# Tuning a nanobody against a plant dynein light chain

The target is a dynein light chain from a flowering plant (Magnoliopsida), and the binder is a 118-residue nanobody. All structures here are computer models, and every binding outcome is a prediction drawn from them, with nothing measured.

Target sequence: MENRREGDAKGEKAPEPQEKQKRKTQEGCSASGGTAGVRASQGKVCIRAADMPAKMQMRAFRCAQEVLAGMPKLESKRLAQTLKKEFDSRCGPAWHCIVGTSFGSYVTHSLGGFLYFSIDKVHILLFKTAVERLEP

Starting nanobody: QVQLVESGGGLVQAGGSLRLSCAASGSSVSSNAMGWYRQAPGKQRDFLAVIYTMGITAYADSVKGRFTISRDNAKNTAYLQMNSLKVEDTAVYYCAADDFGGAEYDYWGQGTQVTVSS

Predicted structure:
Amino acid sequence: MENRREGDAKGEKAPEPQEKQKRKTQEGCSASGGTAGVRASQGKVCIRAADMPAKMQMRAFRCAQEVLAGMPKLESKRLAQTLKKEFDSRCGPAWHCIVGTSFGSYVTHSLGGFLYFSIDKVHILLFKTAVERLEP
Amino acid sequence: QVQLVESGGGLVQAGGSLRLSCAASGSSVSSNAMGWYRQAPGKQRDFLAVIYTMGITAYADSVKGRFTISRDNAKNTAYLQMNSLKVEDTAVYYCAADDFGGAEYDYWGQGTQVTVSS
Repeated sequence: MENRREGDAKGEKAPEPQEKQKRKTQEGCSASGGTAGVRASQGKVCIRAADMPAKMQMRAFRCAQEVLAGMPKLESKRLAQTLKKEFDSRCGPAWHCIVGTSFGSYVTHSLGGFLYFSIDKVHILLFKTAVERLEP
Repeated sequence: QVQLVESGGGLVQAGGSLRLSCAASGSSVSSNAMGWYRQAPGKQRDFLAVIYTMGITAYADSVKGRFTISRDNAKNTAYLQMNSLKVEDTAVYYCAADDFGGAEYDYWGQGTQVTVSS
């Protein structure tokens, strides 16, 4: 039986009371979200909410930073497609990704398969759901 | 254990071309995200290009249109084709691999020097 969790991910304005309480442990943004051994990356990575192993989080940050490095203007669909496809390939389906500067969301996700983060003003929601076959 | 060996660097005149190779062992280039980075003296290591496991590529804006990343699965090698080279492309070029298979760190090659003269 699959394990599920609901995550609250919002674009730029999370609910004030809950976000303030969560922010005691995640005050400010971390530059540690950059790729290993590379510090030329642009943009400050902020983790907004996570249920994901740290190594997978770092891969999501690096992938996003690398894709954004060639985007003078944000191409949200291209960034979302790249993250989704890479995580499907590396971790198995089914991953979903939403990218924008302003959005609300509330999703159900598999245990260990949820990451909401930002790079500067770009907010990225990445999460996994189970895929079940329906018997014909 | 993934090991990466870069080759193909050297001296080239501005406007010229070079192709860098990154031979991998211990894992397949097709099961890794493969990237190229460079570091000039006194500067941080900069991202250049990546090819992801599904074949999607991304490039830093500074090299877009001039550099092309590719891979050859039969030779287990990733490549960086560098065209229209400029003096500011002078750096040590590094290949990197991202393998989910156990290490928490990316694997890096030793680097190959590229020098572009005017």

Residues are numbered sequentially along each chain, not by an antibody scheme.

The nanobody sits on a mostly helical surface. In CDR2, Y52 lies against target C63, V67, T82 and E86, while T53 hydrogen-bonds to target E86 and S89. In CDR3, F100 rests on target R59, R90 and C91, and D98 and D106 form salt bridges with the target's arginines. The framework reaches target V38 and R39 in a loop, as well as E66, A69 and G70.

Each mutant is made from, and compared with, the current lead, which at first is this starting design.

## 1. N32Y, D99G and G101F

Together, these mutations send computed binding sharply down. In the lead, N32 only grazes target R90, the backbone of D99 hydrogen-bonds to target R59, and G101 has no lasting contact. The mutant cannot be placed reliably on the target. Two added rings and a new glycine could reshape the loops, but no single mutation can be blamed. The starting design remains the lead.

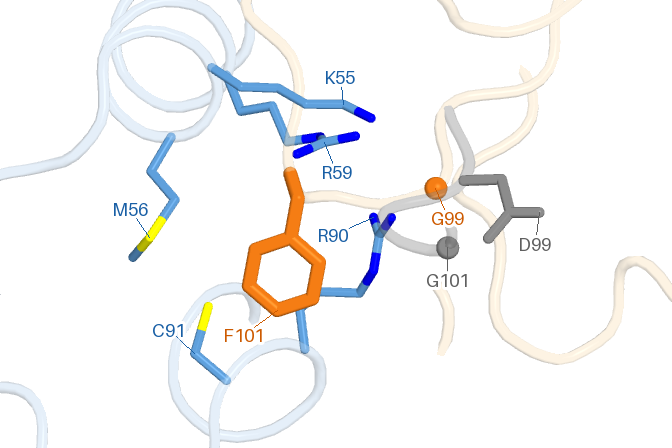
G101F and D99G near target K55, M56, R59, R90 and C91, with the mutant laid onto the earlier pose; old side chains are gray, new ones orange and target residues blue. Only one of the repeated predictions is pictured each time, with dashes for its possible hydrogen bonds; only those that persist from model to model count as bonds in the text.

## 2. T53L, Y59K and G102A

This combination is predicted to be severely damaging. Beforehand, T53 hydrogen-bonds to target E86 and S89, Y59 pairs its backbone with that of target G70, and G102 brushes target K55. Afterwards, the model finds no dependable arrangement. Leucine lacks threonine's hydroxyl, a plausible cost at a polar site, though the other mutations may share responsibility. None is kept.

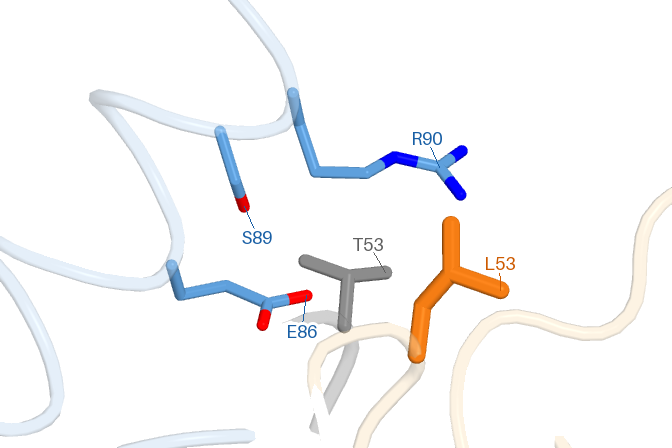
T53L beside target E86, S89 and R90.

## 3. S31D

S31D is expected to hurt binding badly. S31 is in only marginal contact with target R90, whereas D31 hydrogen-bonds to it through its backbone. Elsewhere, binder V50 loses contact with target E66. An acid near an arginine looks attractive, but no salt bridge appears, and these small changes do not explain so large a drop. The lead is unchanged.

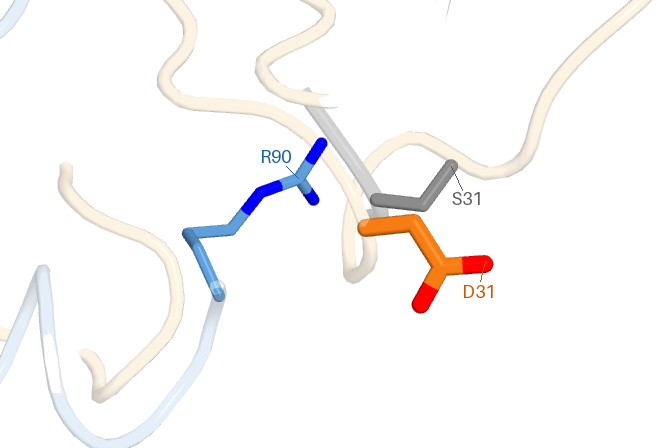
S31D next to target R90.

## 4. M54A

Computed binding goes up with M54A. In CDR2, the methionine lies across target K85 and S89. Alanine still touches K85, gives up S89 and gains a backbone hydrogen bond to target E86. A short side chain may let the loop settle against this polar stretch of helix, without the cost of immobilizing a long, flexible one. This mutant becomes the current lead.

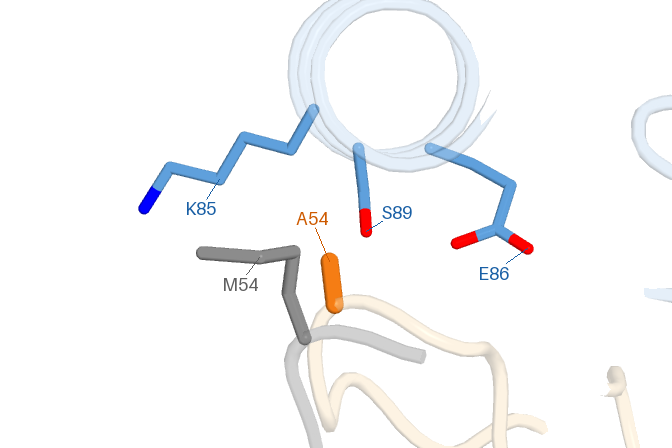
M54A with target K85, E86 and S89.

## 5. G102S

G102S is predicted to be tolerated, leaving binding about level. In the current lead, this CDR3 glycine makes a backbone hydrogen bond to target K55. Serine loses that bond and merely skims target M58, R59 and R62, which suggests that the bond is dispensable. With no clear gain, G102 stays.

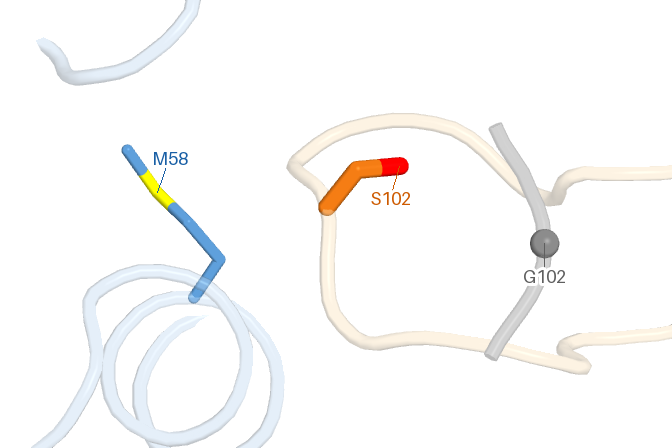
G102S near target M58, with the old binder laid onto the new pose.

## 6. S31D, Y52L and G101F

These three mutations together are predicted to be advantageous. D31 now rests against target R90 and hydrogen-bonds to it through the backbone, where serine hardly reached it. L52 keeps tyrosine's contacts with target C63 and E86, but gives up T82 and the hydrogen bond to E66. F101 lies against target R90 and C91, where glycine had no steady partner.

Nearby, binder D98 gains a salt bridge and D99 a backbone hydrogen bond, both to target K55, while binder F100 reaches target E86. The new ring may extend the nonpolar cover over the target's cysteine and arginine stem, but the credit cannot be divided. Context evidently matters: S31D alone was expected to hurt, and G101F was part of the unfavorable mutant 1. All three are carried forward with M54A as the current lead.

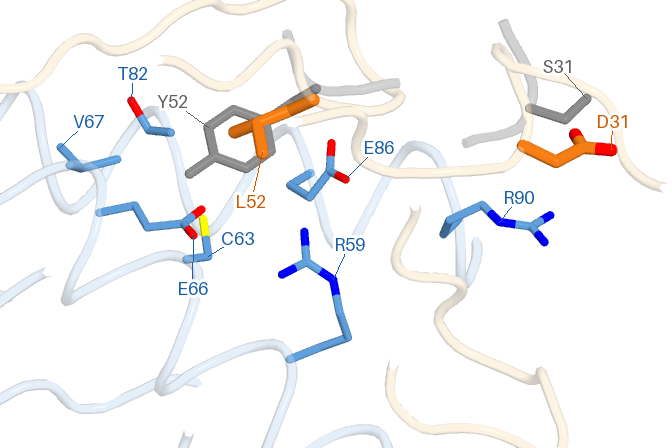
Y52L and S31D among target R59, C63, E66, V67, T82, E86 and R90.

## 7. F100R, F101Y and Y105L

Computed binding goes down steeply with this CDR3 trio, and the nanobody adopts a different pose. F100 had been nestled among target R59, E86, F87, R90 and C91. R100 instead lies by target R62 and E66, forming a salt bridge with the latter. Y101 loses phenylalanine's hold on target R90 and C91. L105 retains the backbone bond to target K55, but not tyrosine's packing against K55 and M58.

A positive charge probably fits poorly between two target arginines, although it is not tested alone here. The lead stands.

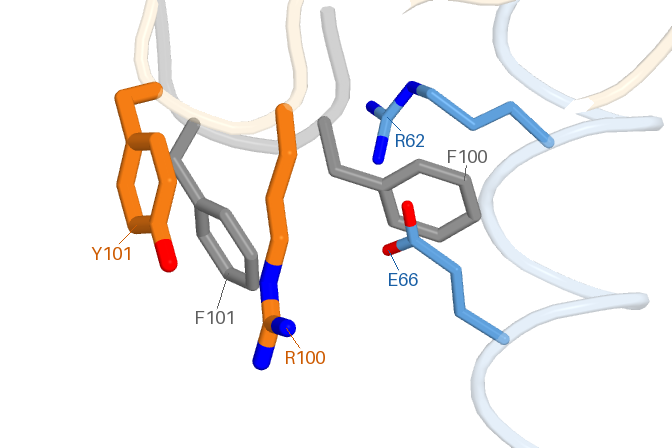
F100R and F101Y with target R62 and E66, the old binder laid onto the new pose.

## 8. D31G, I56Y and Y59I

A large fall in computed binding follows these mutations. G31 loses aspartate's backbone bond and close contact with target R90. Y56 keeps isoleucine's contacts with target T82 and K85 and adds a hydrogen bond to K85. I59 no longer pairs backbones with target G70, and neighboring binder A58 leaves target V67.

Binder D98 also trades its salt bridge to target K55 for one to R90. Losses at separate parts of the interface may outweigh the new bonds, and the mutant is set aside.

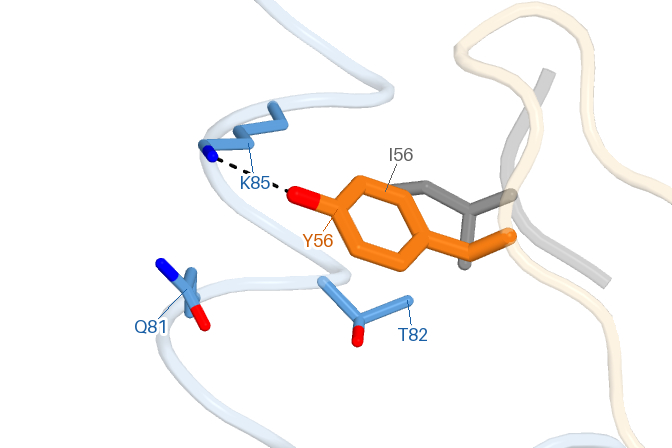
I56Y beside target Q81, T82 and K85.

## 9. T53R

T53R is expected to hurt considerably. Threonine bonds to target E86 and S89 and sits against E86 and R90. Arginine keeps the backbone bond to E86 and still bonds to S89, but loses the side-chain bond to E86 and brings a positive charge close to R90. Binder D31 also loses its packing against target R90, and binder D98 its salt bridge to target K55.

Repulsion and bulk are likely causes. Together with mutant 2, this suggests that the site suits a small, polar residue. T53 is retained.

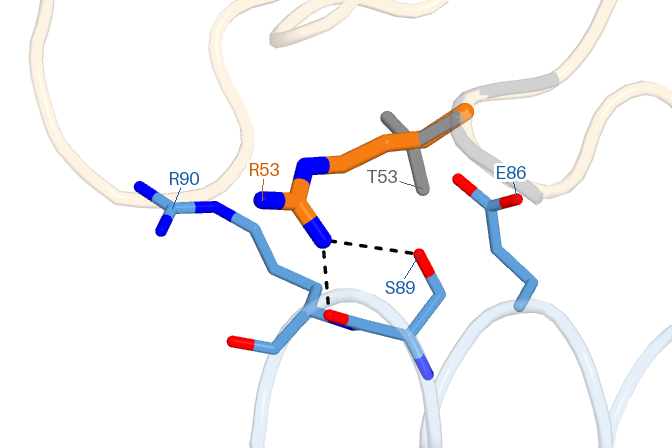
T53R with target E86, S89 and R90.

## 10. L52S, Y105W and D106N

The prediction for this set is strongly damaging. In the lead, L52 contacts target C63 and E86, Y105 lies along target K55 and M58, and D106 forms a salt bridge with target R62. The mutant yields no trustworthy complex. Serine removes nonpolar bulk, tryptophan needs more room and asparagine removes a charge, so any of them could contribute. None is carried forward.

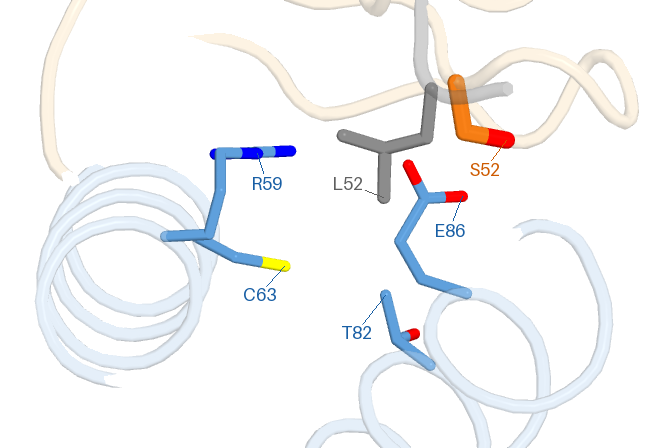
L52S near target R59, C63, T82 and E86, with the mutant laid onto the earlier pose.

## 11. A58Y

Computed binding goes down with A58Y. Alanine touches target V67, and tyrosine keeps that contact while adding packing and a hydrogen bond to target T82. However, binder Y59 and D61 lose their backbone bonds to target G70 and A69, respectively. The larger ring may wedge this segment away from the helix, at a cost that new CDR3 backbone bonds do not repay. A58 stays.

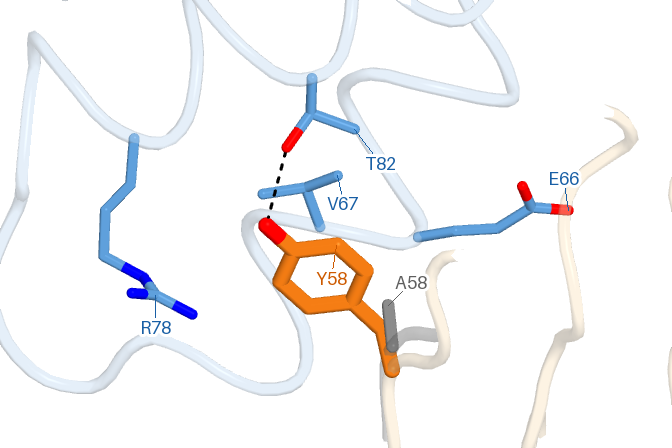
A58Y among target E66, V67, R78 and T82.

## 12. L52G

On its own, L52G is predicted to be highly damaging. Glycine has no side chain to take over leucine's contacts with target C63 and E86, and the model cannot settle on a complex. Tyrosine and leucine both support a bound pose, while the serine and glycine mutants do not, so this CDR2 position probably needs nonpolar bulk. The lead keeps L52.

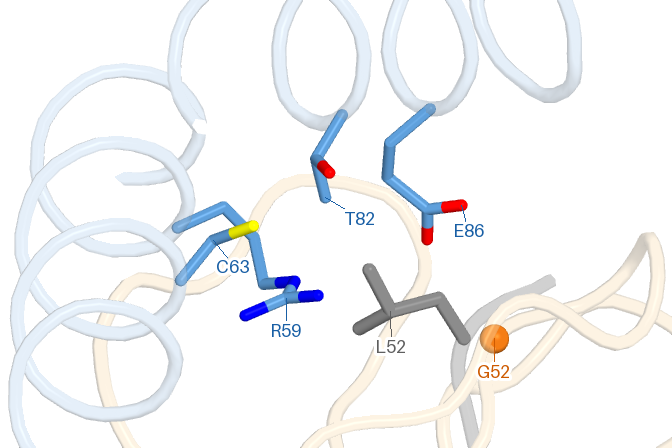
L52G near target R59, C63, T82 and E86, with the mutant laid onto the earlier pose.

## 13. A54S

A54S is expected neither to help nor to hurt appreciably. Serine preserves alanine's contact with target K85 and its backbone bond to target E86, and adds a side-chain hydrogen bond to E86. That bond may simply replace one to water. Across methionine, alanine and serine, small size seems to matter more than polarity. The lead keeps A54.

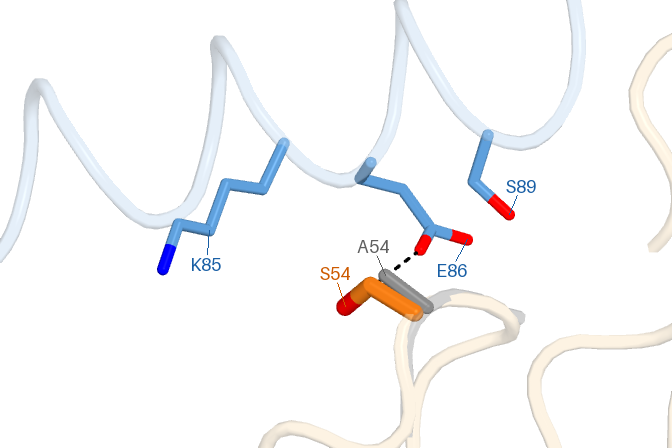
A54S with target K85, E86 and S89.

## 14. F100Q

F100Q drives computed binding far down. The ring's contacts with target R59, E86, F87, R90 and C91 give way to just a backbone hydrogen bond with R90. Binder D31 also loses its hold on target R90, and binder D98 its salt bridge to target K55, although binder Y105 gains contacts with target R62 and E66.

This single change supports the inference from mutant 7: a flexible polar side chain cannot replace a flat, nonpolar ring in this pocket. F100 remains.

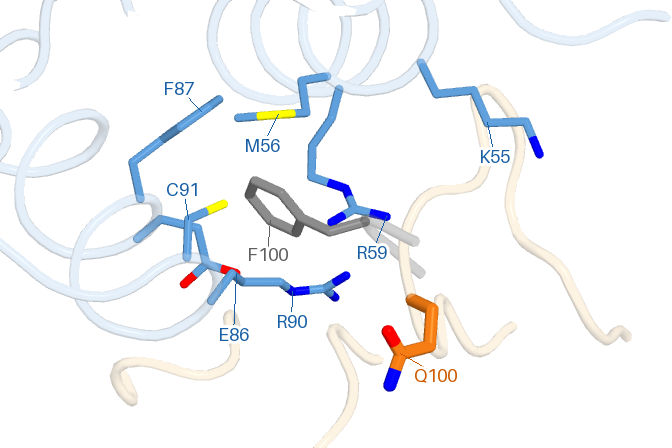
F100Q among target K55, M56, R59, E86, F87, R90 and C91.

## 15. T57Q

T57Q is predicted to be tolerated, with binding essentially unchanged. In the current lead, this CDR2 threonine only just reaches target R78, and glutamine makes no persistent contact. There seems to be little to gain or lose at this edge of the interface, and the lead is kept.

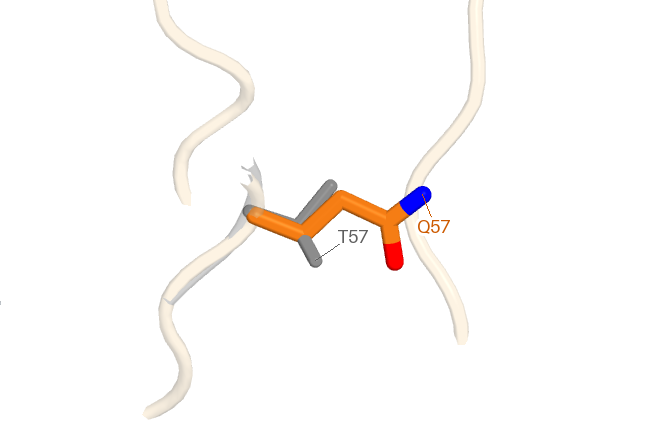
T57Q, with no target residue close enough to be drawn.

## The final design

The best design is mutant 6, which differs from the start by S31D, Y52L, M54A and G101F. Its computed binding is far better than the starting design's, and its interface is modelled with confidence.

Final nanobody: QVQLVESGGGLVQAGGSLRLSCAASGSSVSDNAMGWYRQAPGKQRDFLAVILTAGITAYADSVKGRFTISRDNAKNTAYLQMNSLKVEDTAVYYCAADDFFGAEYDYWGQGTQVTVSS

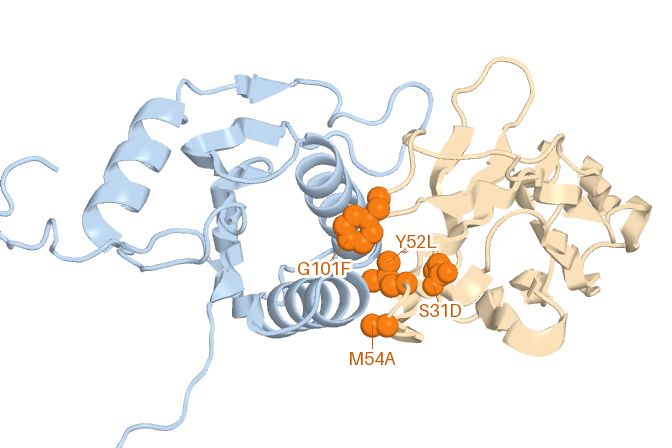
The whole final complex, with the target pale blue, the binder pale orange and side chains that differ from the start shown as orange spheres.

## What this target wants

The predictions favor nonpolar anchors surrounded by polar contacts. Binder position 100 is best served by phenylalanine, filling the pocket lined by target R59, E86, F87, R90 and C91, and position 52 by a bulky side chain such as leucine against target C63. F101 and D31 meet target R90, but are supported only in combination with L52, in a design that already carries A54.

Around these anchors, the models favor a small hydroxyl-bearing residue at binder position 53 for target E86 and S89, alanine or serine at 54, and a small residue at 58 that leaves the backbone bonds to target A69 and G70 intact. The binder's acidic D98, D99 and D106 complement the target's basic K55, R59, R62 and R90, though none is tested alone. Binder positions 57 and 102 accept the substitutions tried.

The predictions argue against positive charge near target R90, polar replacements for binder F100, stripping away the side chain at 52, and bulk at 58. An added hydrogen bond is no guarantee of better computed binding, especially when it displaces contacts elsewhere.